Editing a nanobody against a TNase-like domain

The site on this TNase-like domain-containing protein poses a problem of mixed chemistry. Aromatic rings and exposed helical backbone lie among acidic and basic side chains, so a binder must cover the nonpolar surface without burying charges that have no partner. Nothing here is measured in a lab: the structures and the effect of every edit are computed predictions.

The target sequence is: MEPFCYRAKVVRVVDGDTIILDIDLGFDVVLRNQSVRLYKVDTPECRTRDLKEKAAGKLAKKVVDGFVEVGDSVVVKTKLDGKGKFGRLLGIIVTTDNHNINEYLVEHNYAVEYYGQSKTEVASKHEENYKRLADRGELEE

The starting binder, a 113-residue nanobody, is: DVQLQASGGGSVQAGGSLRLSCVASQNINIFFTLGWYRQVPGSQRERVALILPVSILYAGSVEGRFTISRDNAKNSIYLQMNNLKPEDSAVYYCRAFRDRHYWGQGTQVTVSS

Co-folded model of the target and the binder:
């Protein structure tokens, strides 16, 4: 039994770790325009003065945009524990052809897996990922 | 705006092969995400294959039998389909994404047993 898994429709990709979904709860109930943060995933910031971070953030968003189109169906497994004091939904998003977007972003250096480590460790991993993306020729000049 | 024109569909016996082609009206480069999708009447369109910057993804039902590829010099996307099965019968659509999604017209593939 897989609790907290819902069909959803993609409304918009906000950035590499945030997607707006219409979540189908069944019984003709749809939670519309829900902001879902990817669980245990930290992508670089798209809107920053740091040009390296901005480029990597735009790339992460583009990768997610390549996975899904507005109106596409996905499955979201929600992690309500993460909505603590700010009430954001956390989730794992899987495409209908069974690809886990959270895992893909981390595996291919578009994101850092976040499990509570220090800000310095997270920043260091983002630097490592940036170098790998540049070496692969994925960053626009 | 990018226009895509798909071709190469047809009828084939089970176990046969077909190669689909999709020509883009503009230069496609390494920054495009490219894909092939298929749809049987009355069902939702499903993804068959996807080219991402560092990987190629396939639906489990076609892995090992289908190969997606690109030829940037010819602005073309291909789907080589081997060992075709009747359940592969569908209308096939190519897709390109850079700033928005661009779709080709479908090409019919029919596999008879």
């Amino acid at each position: 039994m897989e609790p907290f898994c819902y069909r959803a429709k993609v409304v918009r990709v906000v950035d590499g770790d945030t997607i707006i979904l219409d979540i189908d709860l069944g019984f003709d109930v749809v939670l519309r325009n829900q902001s879902v943060r990817l669980y245990k995933v930290d992508t670089p910031e798209c809107r920053t003065r740091d040009l390296k971070e901005k480029a990597a953030g735009k790339l992460a968003k583009k990768v997610v945009d390549g996975f899904v189109e507005v109106g596409d169906s996905v499955v979201v497994k929600t992690k309500l524990d993460g909505k603590g004091k700010f009430g954001r939904l956390l989730g794992i998003i899987v495409t209908t052809d069974n690809h886990n977007i959270n895992e893909y972003l981390v595996e291919h250096n578009y994101a850092v897996e976040y499990y509570g480590q220090s800000k310095t460790e997270v920043a260091s991993k983002h630097e490592e990922n940036y170098k790998r993306l540049a070496d692969r020729g994925e960053l626009e000049e | 705006d990018v226009q895509l024109q798909a071709s190469g569909g047809g009828s084939v016996q089970a176990g046969g092969s077909l190669r689909l082609s999709c020509v883009a009206s503009q230069n496609i480069n390494i920054f495009f995400t490219l894909g092939w999708y298929r749809q049987v009447p009355g069902s939702q369109r499903e993804r068959v294959a996807l080219i991402l910057p560092v990987s190629i993804l396939y639906a489990g039902s076609v892995e090992g039998r289908f190969t997606i590829s690109r030829d940037n010099a010819k602005n073309s996307i291909y789907l080589q389909m081997n060992n075709l099965k009747p359940e592969d019968s569908a209308v096939y659509y190519c897709r390109a994404f850079r700033d928005r999604h661009y779709w080709g017209q479908g090409t019919q593939v029919t596999v008879s047993s």

Numbering runs sequentially along each chain and follows no antibody scheme. In the starting model, the binder's CDR2 covers the target's Phe67 and Tyr104, while CDR1 and CDR3 meet the helix running from Lys62 to Gly66. Framework residues join in, with Arg47 forming a salt bridge to the target's Asp97 and Trp103 hydrogen-bonding to its Glu69. Each candidate is made from the best design so far and compared with it.

1. T33K replaces a CDR1 threonine that rests against the target's helical Gly66. The edit is computed to be unfavorable and is dropped. The model cannot place this candidate with confidence, so any explanation rests on the starting structure. Glycine lets a partner come very close to the helix backbone, and a long, charged lysine probably suits that close approach less well than a compact, neutral threonine.

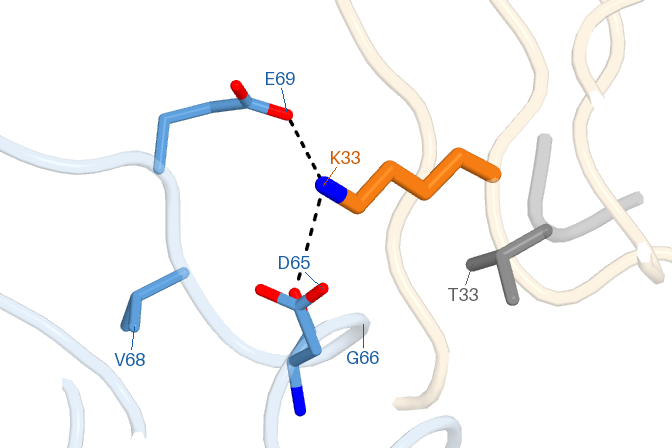
T33K beside the target's Asp65, Gly66, Val68 and Glu69, with the old side chain in gray, the new one in orange and target residues in blue. Here and below, any dashes link polar atoms that lie close in one sampled model; some don't hold up in repeat predictions, and the text doesn't count them.

2. L52Y changes the CDR2 leucine that lies against two of the target's aromatic rings, Phe67 and Tyr104. The candidate scores far below the starting design, and no reliable pose emerges. Tyrosine might seem a natural partner for those rings, but it is longer and more rigid than leucine and ends in a polar group. The space may well accept neither the bulk nor the polarity.

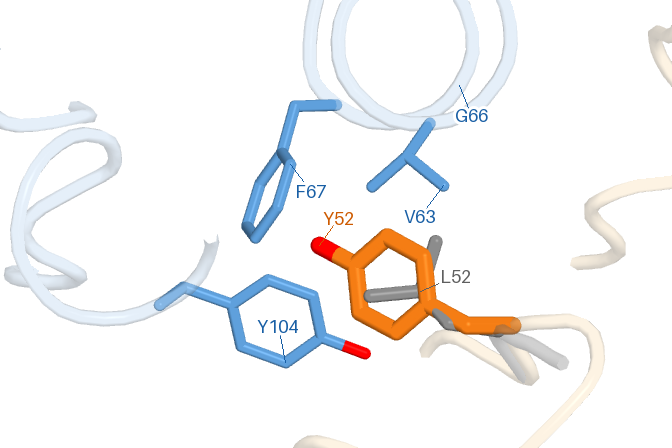
L52Y laid onto the earlier design's pose, with the target's Val63, Gly66, Phe67 and Tyr104.

3. Y58Q alters a CDR2 tyrosine that only grazes the target's His99. The predicted effect is negative, the docking becomes uncertain, and the tyrosine stays. So faint a contact does not explain the result. The ring may help support the binder's own structure, though that is conjecture.

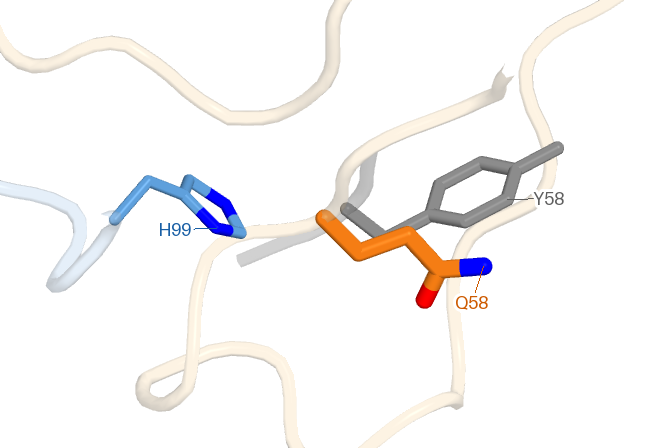
Y58Q shown with the target's His99.

4. F31Y/L57W enlarges two side chains at once. In CDR1, Phe31 touches the target's Glu140 and makes a backbone hydrogen bond to Lys62; in CDR2, Leu57 sits against the target's Phe67 and His99. The pair is computed to be strongly unfavorable and is discarded, with no dependable pose to inspect. Tryptophan is the larger change and could crowd the target's rings, but the two effects cannot be separated.

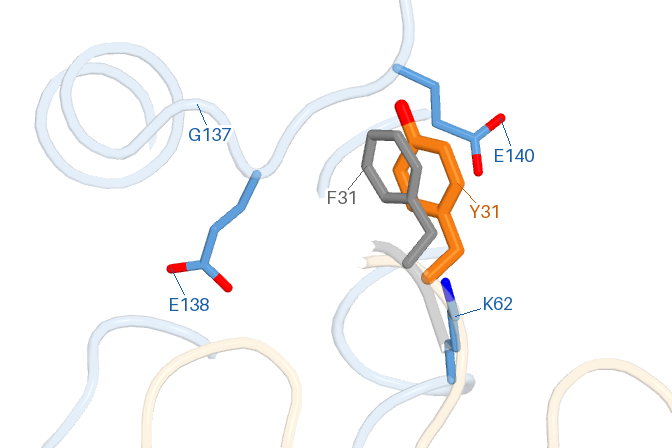
F31Y laid onto the earlier design's pose, with the target's Lys62, Gly137, Glu138 and Glu140.

5. L57N changes only the leucine that meets the target's Phe67 and His99. This candidate falls far below the starting design and has no well-defined placement. Asparagine is close to leucine in size and branching, so the result points toward polarity. An amide gives up water to lie against a phenyl ring and probably gets little in return.

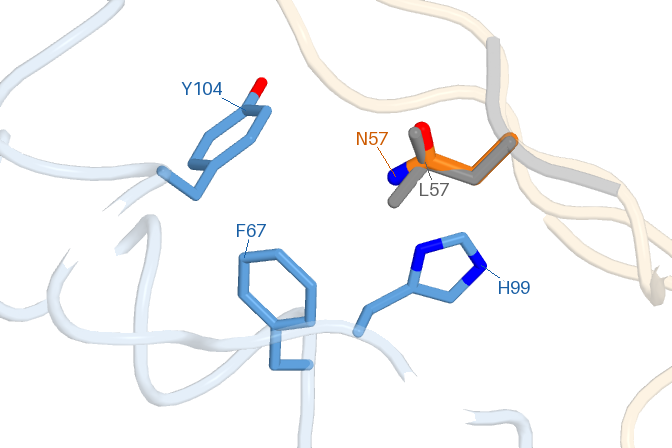
L57N laid onto the earlier design's pose, with the target's Phe67, His99 and Tyr104.

6. V54T swaps a methyl for a hydroxyl on the CDR2 valine that touches the target's helical His108 and Arg136. The edit is predicted to be harmful, so it is set aside, and the pose is too uncertain to read. Threonine keeps valine's shape, so it may be giving up nonpolar contact for a neutral hydroxyl that finds no good partner.

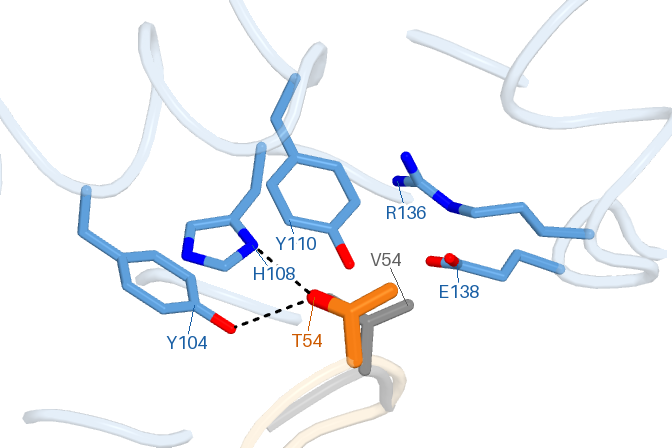
V54T among the target's Tyr104, His108, Tyr110, Arg136 and Glu138.

7. V54D puts a carboxylate in place of the same valine, against the target's His108 and Arg136. The predicted effect is positive, and this becomes the best design so far. Asp54 hydrogen-bonds to His108 and forms a salt bridge with Arg136 while still lying against it. A full negative charge plausibly earns what threonine's hydroxyl could not, even with the target's Glu138 close by. Elsewhere, the binder's Gln44 gains a hydrogen bond to the target's Ser73, and its Arg47 and Leu50 settle against the target's Phe67 and Gly66, respectively.

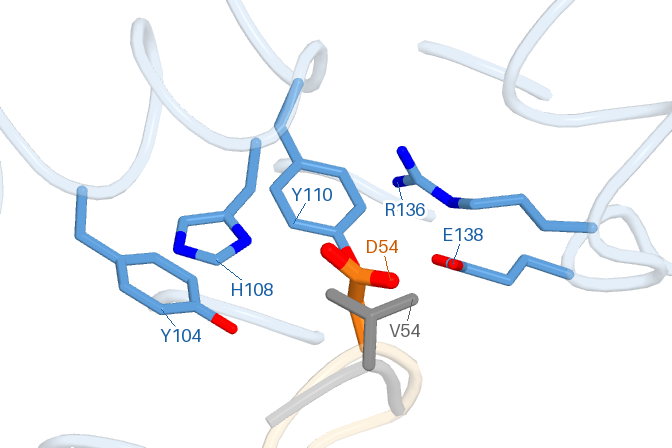
V54D among the target's Tyr104, His108, Tyr110, Arg136 and Glu138.

8. I30R replaces a CDR1 isoleucine that just brushes the target's Gly137. The candidate scores above the V54D design, and the edit is carried forward. Arg30 makes no lasting contact itself, but its neighbors trade roles. The binder's Phe31 loses its contacts with the target's Lys62 and Glu140, while Phe32 comes to rest on the target's Leu59, Lys62 and Val63. The binder's Leu50 also leaves Gly66. The benefit is probably indirect: a residue that prefers solvent may favor a loop arrangement that presents Phe32 to the nonpolar side of the helix.

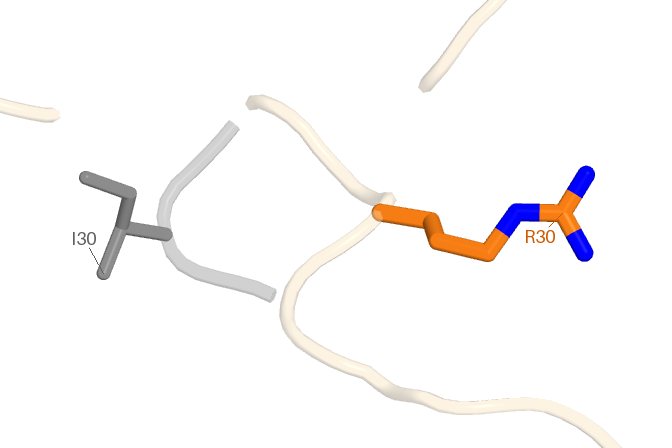
I30R with the old binder laid onto the new pose, where no target residue is close enough to be drawn.

9. R95Y removes the CDR3 arginine that hydrogen-bonds to the backbone of the target's Gly66. The edit is predicted to be very harmful, and Arg95 is retained. No trustworthy pose results. Arginine offers several donors on a flexible, positively charged arm, which suits a backbone carbonyl in an acidic neighborhood; a stiff, neutral tyrosine is unlikely to do the same job.

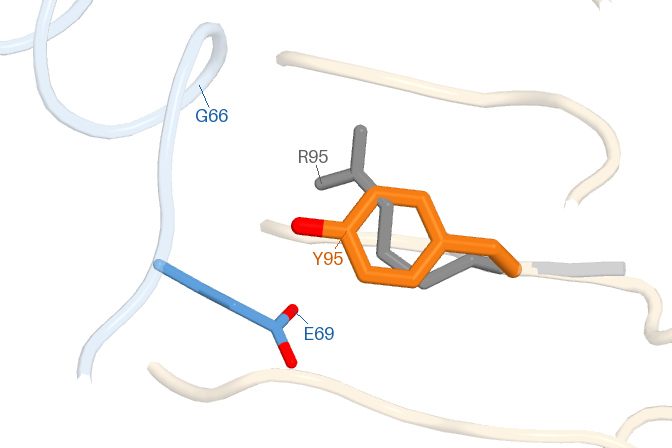
R95Y laid onto the earlier design's pose, with the target's Gly66 and Glu69.

10. L57I/H101R combines edits in CDR2 and CDR3. Leu57 contacts the target's Phe67 and His99, while His101 hydrogen-bonds to the target's backbone at Asp65 and Val68 and lies against Glu69. Together the edits are computed to be highly unfavorable, and neither is kept. Yet both new residues preserve those contacts, and Arg101 adds a salt bridge to Glu69. The losses are in the framework, where Trp103 gives up its hydrogen bond to Glu69 and Arg47 no longer nestles against the target's Asp97. Arginine may compete for Glu69, or isoleucine's branching may shift the fit, but neither edit can be singled out.

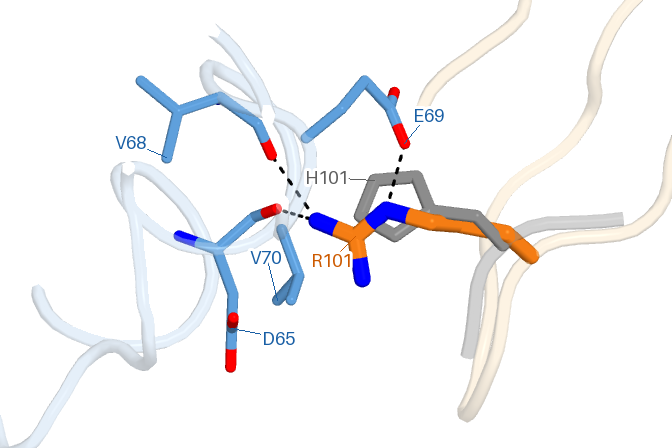
H101R with the target's Asp65, Val68, Glu69 and Val70.

11. T33D brings a negative charge to the CDR1 threonine site facing the target's Gly66. It scores far below the best design so far, and the model finds no convincing placement. With both lysine and aspartate faring poorly here, the sign of the charge seems not to be the issue. More likely, any charged group is costly to hold so close to the helix.

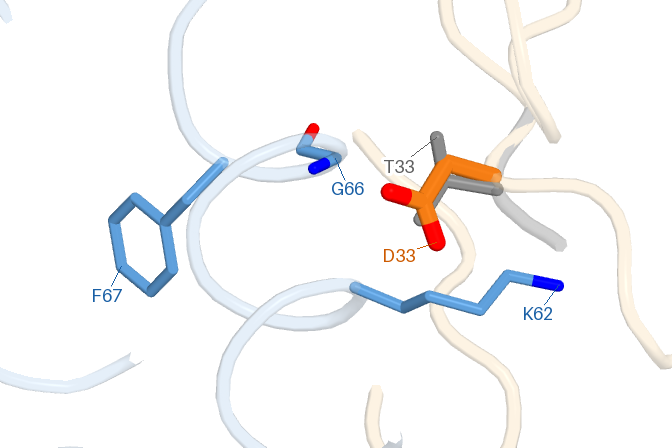
T33D laid onto the earlier design's pose, with the target's Lys62, Gly66 and Phe67.

12. L57R puts a long, basic side chain where the CDR2 leucine covers the target's Phe67 and His99. The predicted effect is strongly negative, leaving the pose unresolved and the leucine in place. Arginine can stack on aromatic rings, but here, as with asparagine, a polar group appears to be a poor substitute for hydrocarbon contact.

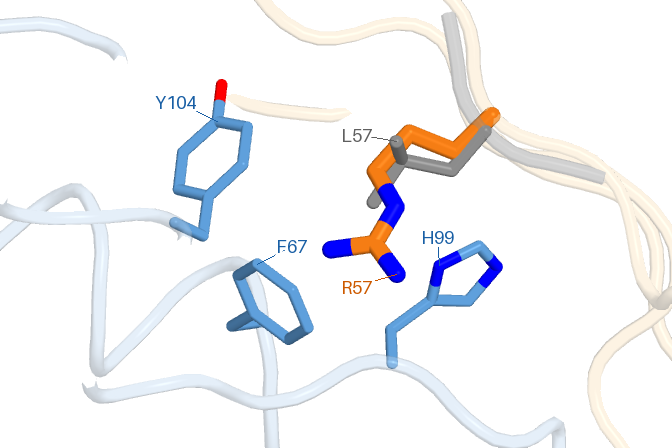
L57R laid onto the earlier design's pose, with the target's Phe67, His99 and Tyr104.

13. S55T adds a methyl group to the CDR2 serine that hydrogen-bonds to the target's Tyr104. Small as it is, the edit is computed to be very unfavorable and is not kept. Thr55 touches the target's Tyr104 and His108, but the hydrogen bond is gone. The methyl probably turns the hydroxyl away from its partner, and the added surface contact does not make up for it.

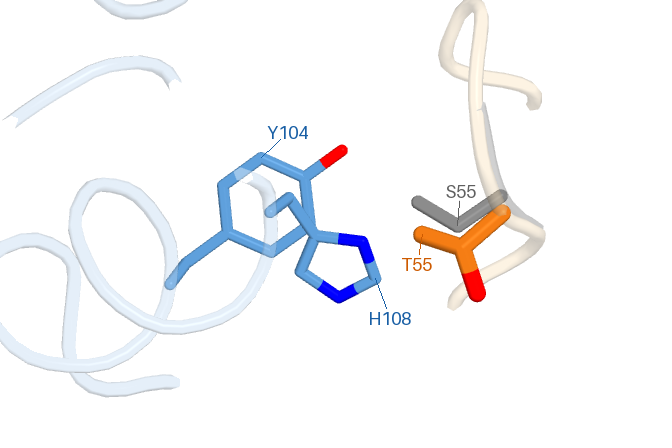
S55T with the target's Tyr104 and His108.

14. N29D/R98K changes CDR1's Asn29, which has no persistent contact with the target, and CDR3's Arg98, which by now only skims the target's Lys62. The pair is predicted to be helpful, and both edits join the best design so far. Asp29 stays clear of the target, and Lys98 is as marginal to Lys62 as the arginine was. These contacts do not account for the gain, and neither edit can be credited alone.

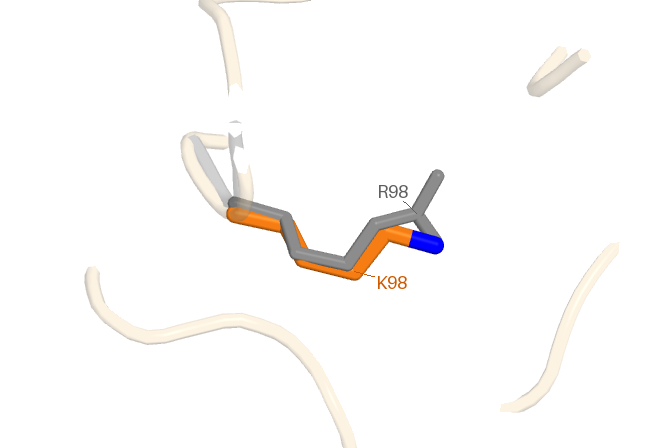
R98K, with no target residue close enough to be drawn.

15. R95Y comes up again in a changed setting, since the binder's Arg95 now forms salt bridges with the target's Glu69 and Asp72. The candidate scores far below the best design so far and again cannot be docked with confidence. Tyrosine has no charge to offer either carboxylate. Similar outcomes in two backgrounds suggest that this position needs arginine's charge or its several donors, even as the modelled partners shift.

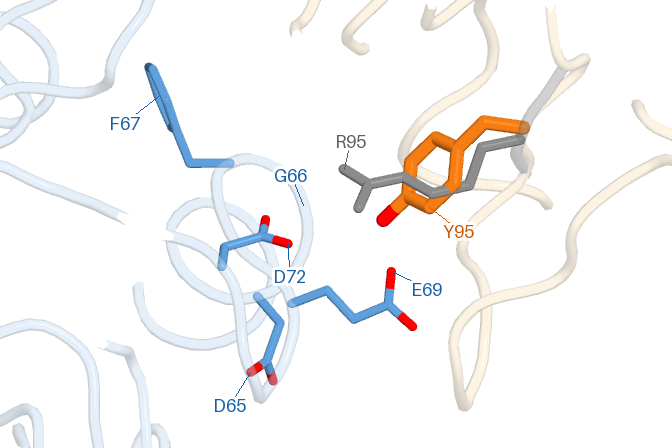
R95Y laid onto the earlier design's pose, with the target's Asp65, Gly66, Phe67, Glu69 and Asp72.

16. D54M replaces the CDR2 aspartate that hydrogen-bonds to the target's His108 and pairs with Arg136, close to the like-charged Glu138. The predicted effect is negative, so the aspartate remains. Met54 touches His108 and Arg136 but makes neither polar bond. The binder's Pro53 also loses contact with Glu138, and its Arg95 loses both salt bridges. Relief from the nearby negative charge seems to be worth less than the bonds given up.

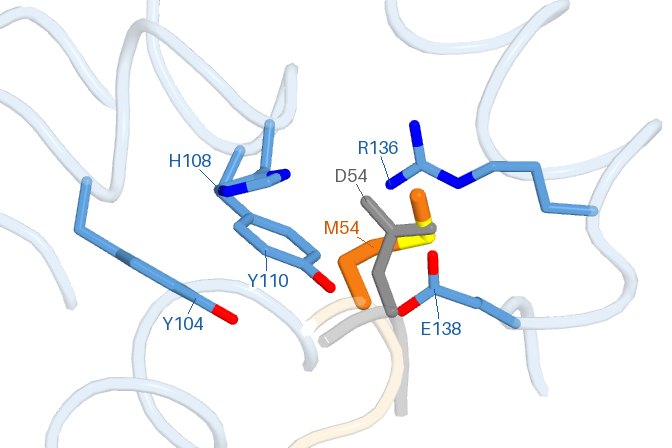
D54M among the target's Tyr104, His108, Tyr110, Arg136 and Glu138.

17. L52R introduces a positive charge at the CDR2 leucine lying against the target's Phe67 and Tyr104. The edit is predicted to be severely harmful and is dropped, with no credible pose to examine. Like tyrosine, arginine is both longer and more polar than leucine, which fits the idea of a confined, nonpolar space.

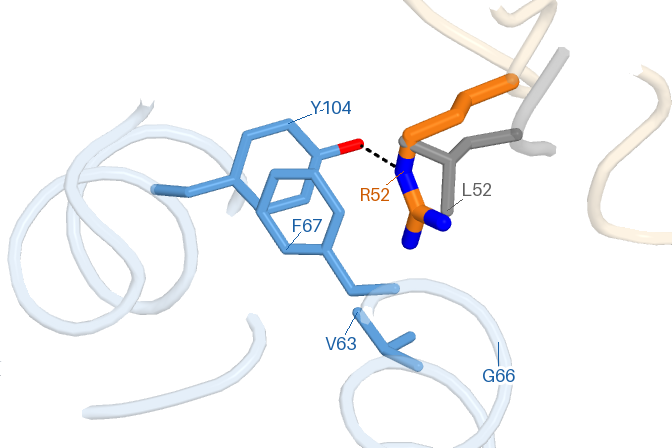
L52R with the target's Val63, Gly66, Phe67 and Tyr104.

The best design overall is candidate 14, carrying N29D/I30R/V54D/R98K. It scores far above the starting design, although its predicted interface is only moderately confident.

Its sequence is: DVQLQASGGGSVQAGGSLRLSCVASQNIDRFFTLGWYRQVPGSQRERVALILPDSILYAGSVEGRFTISRDNAKNSIYLQMNNLKPEDSAVYYCRAFKDRHYWGQGTQVTVSS

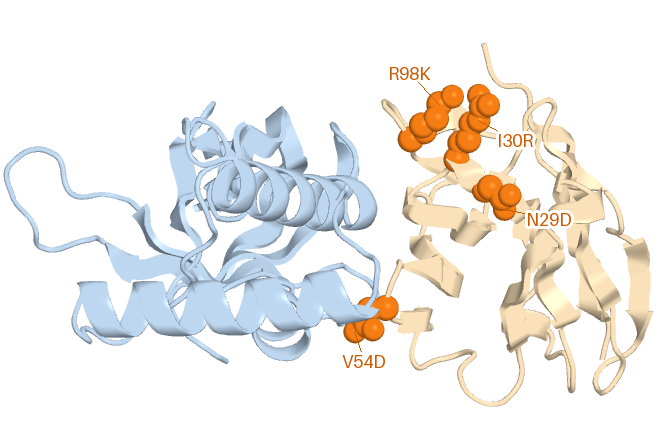
The final complex, with the target in pale blue, the binder in pale orange and the side chains that differ from the start as orange spheres.

For this target, the predictions favor a compact nonpolar center. That means leucines at binder positions 52 and 57 against the target's Phe67, Tyr104 and His99, a small neutral threonine at 33 over Gly66, and Phe32 on the helix at Leu59, Lys62 and Val63. That last contact appears with the outward-facing arginine at binder position 30.

Around the center, they favor polar groups with specific partners: aspartate at binder position 54 for the target's His108 and Arg136, serine at 55 for Tyr104, and arginine at 95 for Glu69 and Asp72. The final model also uses the binder's His101 and Trp103 around the target's Glu69, Phe97 against Asp65 and Gly66, Arg47 at Asp97, and Gln44 at Ser73, though none of these is tested alone.

The changes the predictions disfavor are a charge of either sign at binder position 33, longer and more polar side chains at 52, polar ones at 57, neutral substitutes at 54, and tyrosine at 95. They also argue for keeping Tyr58 and for caution with seemingly conservative swaps, since one extra methyl at 55 is enough to cost a modelled hydrogen bond.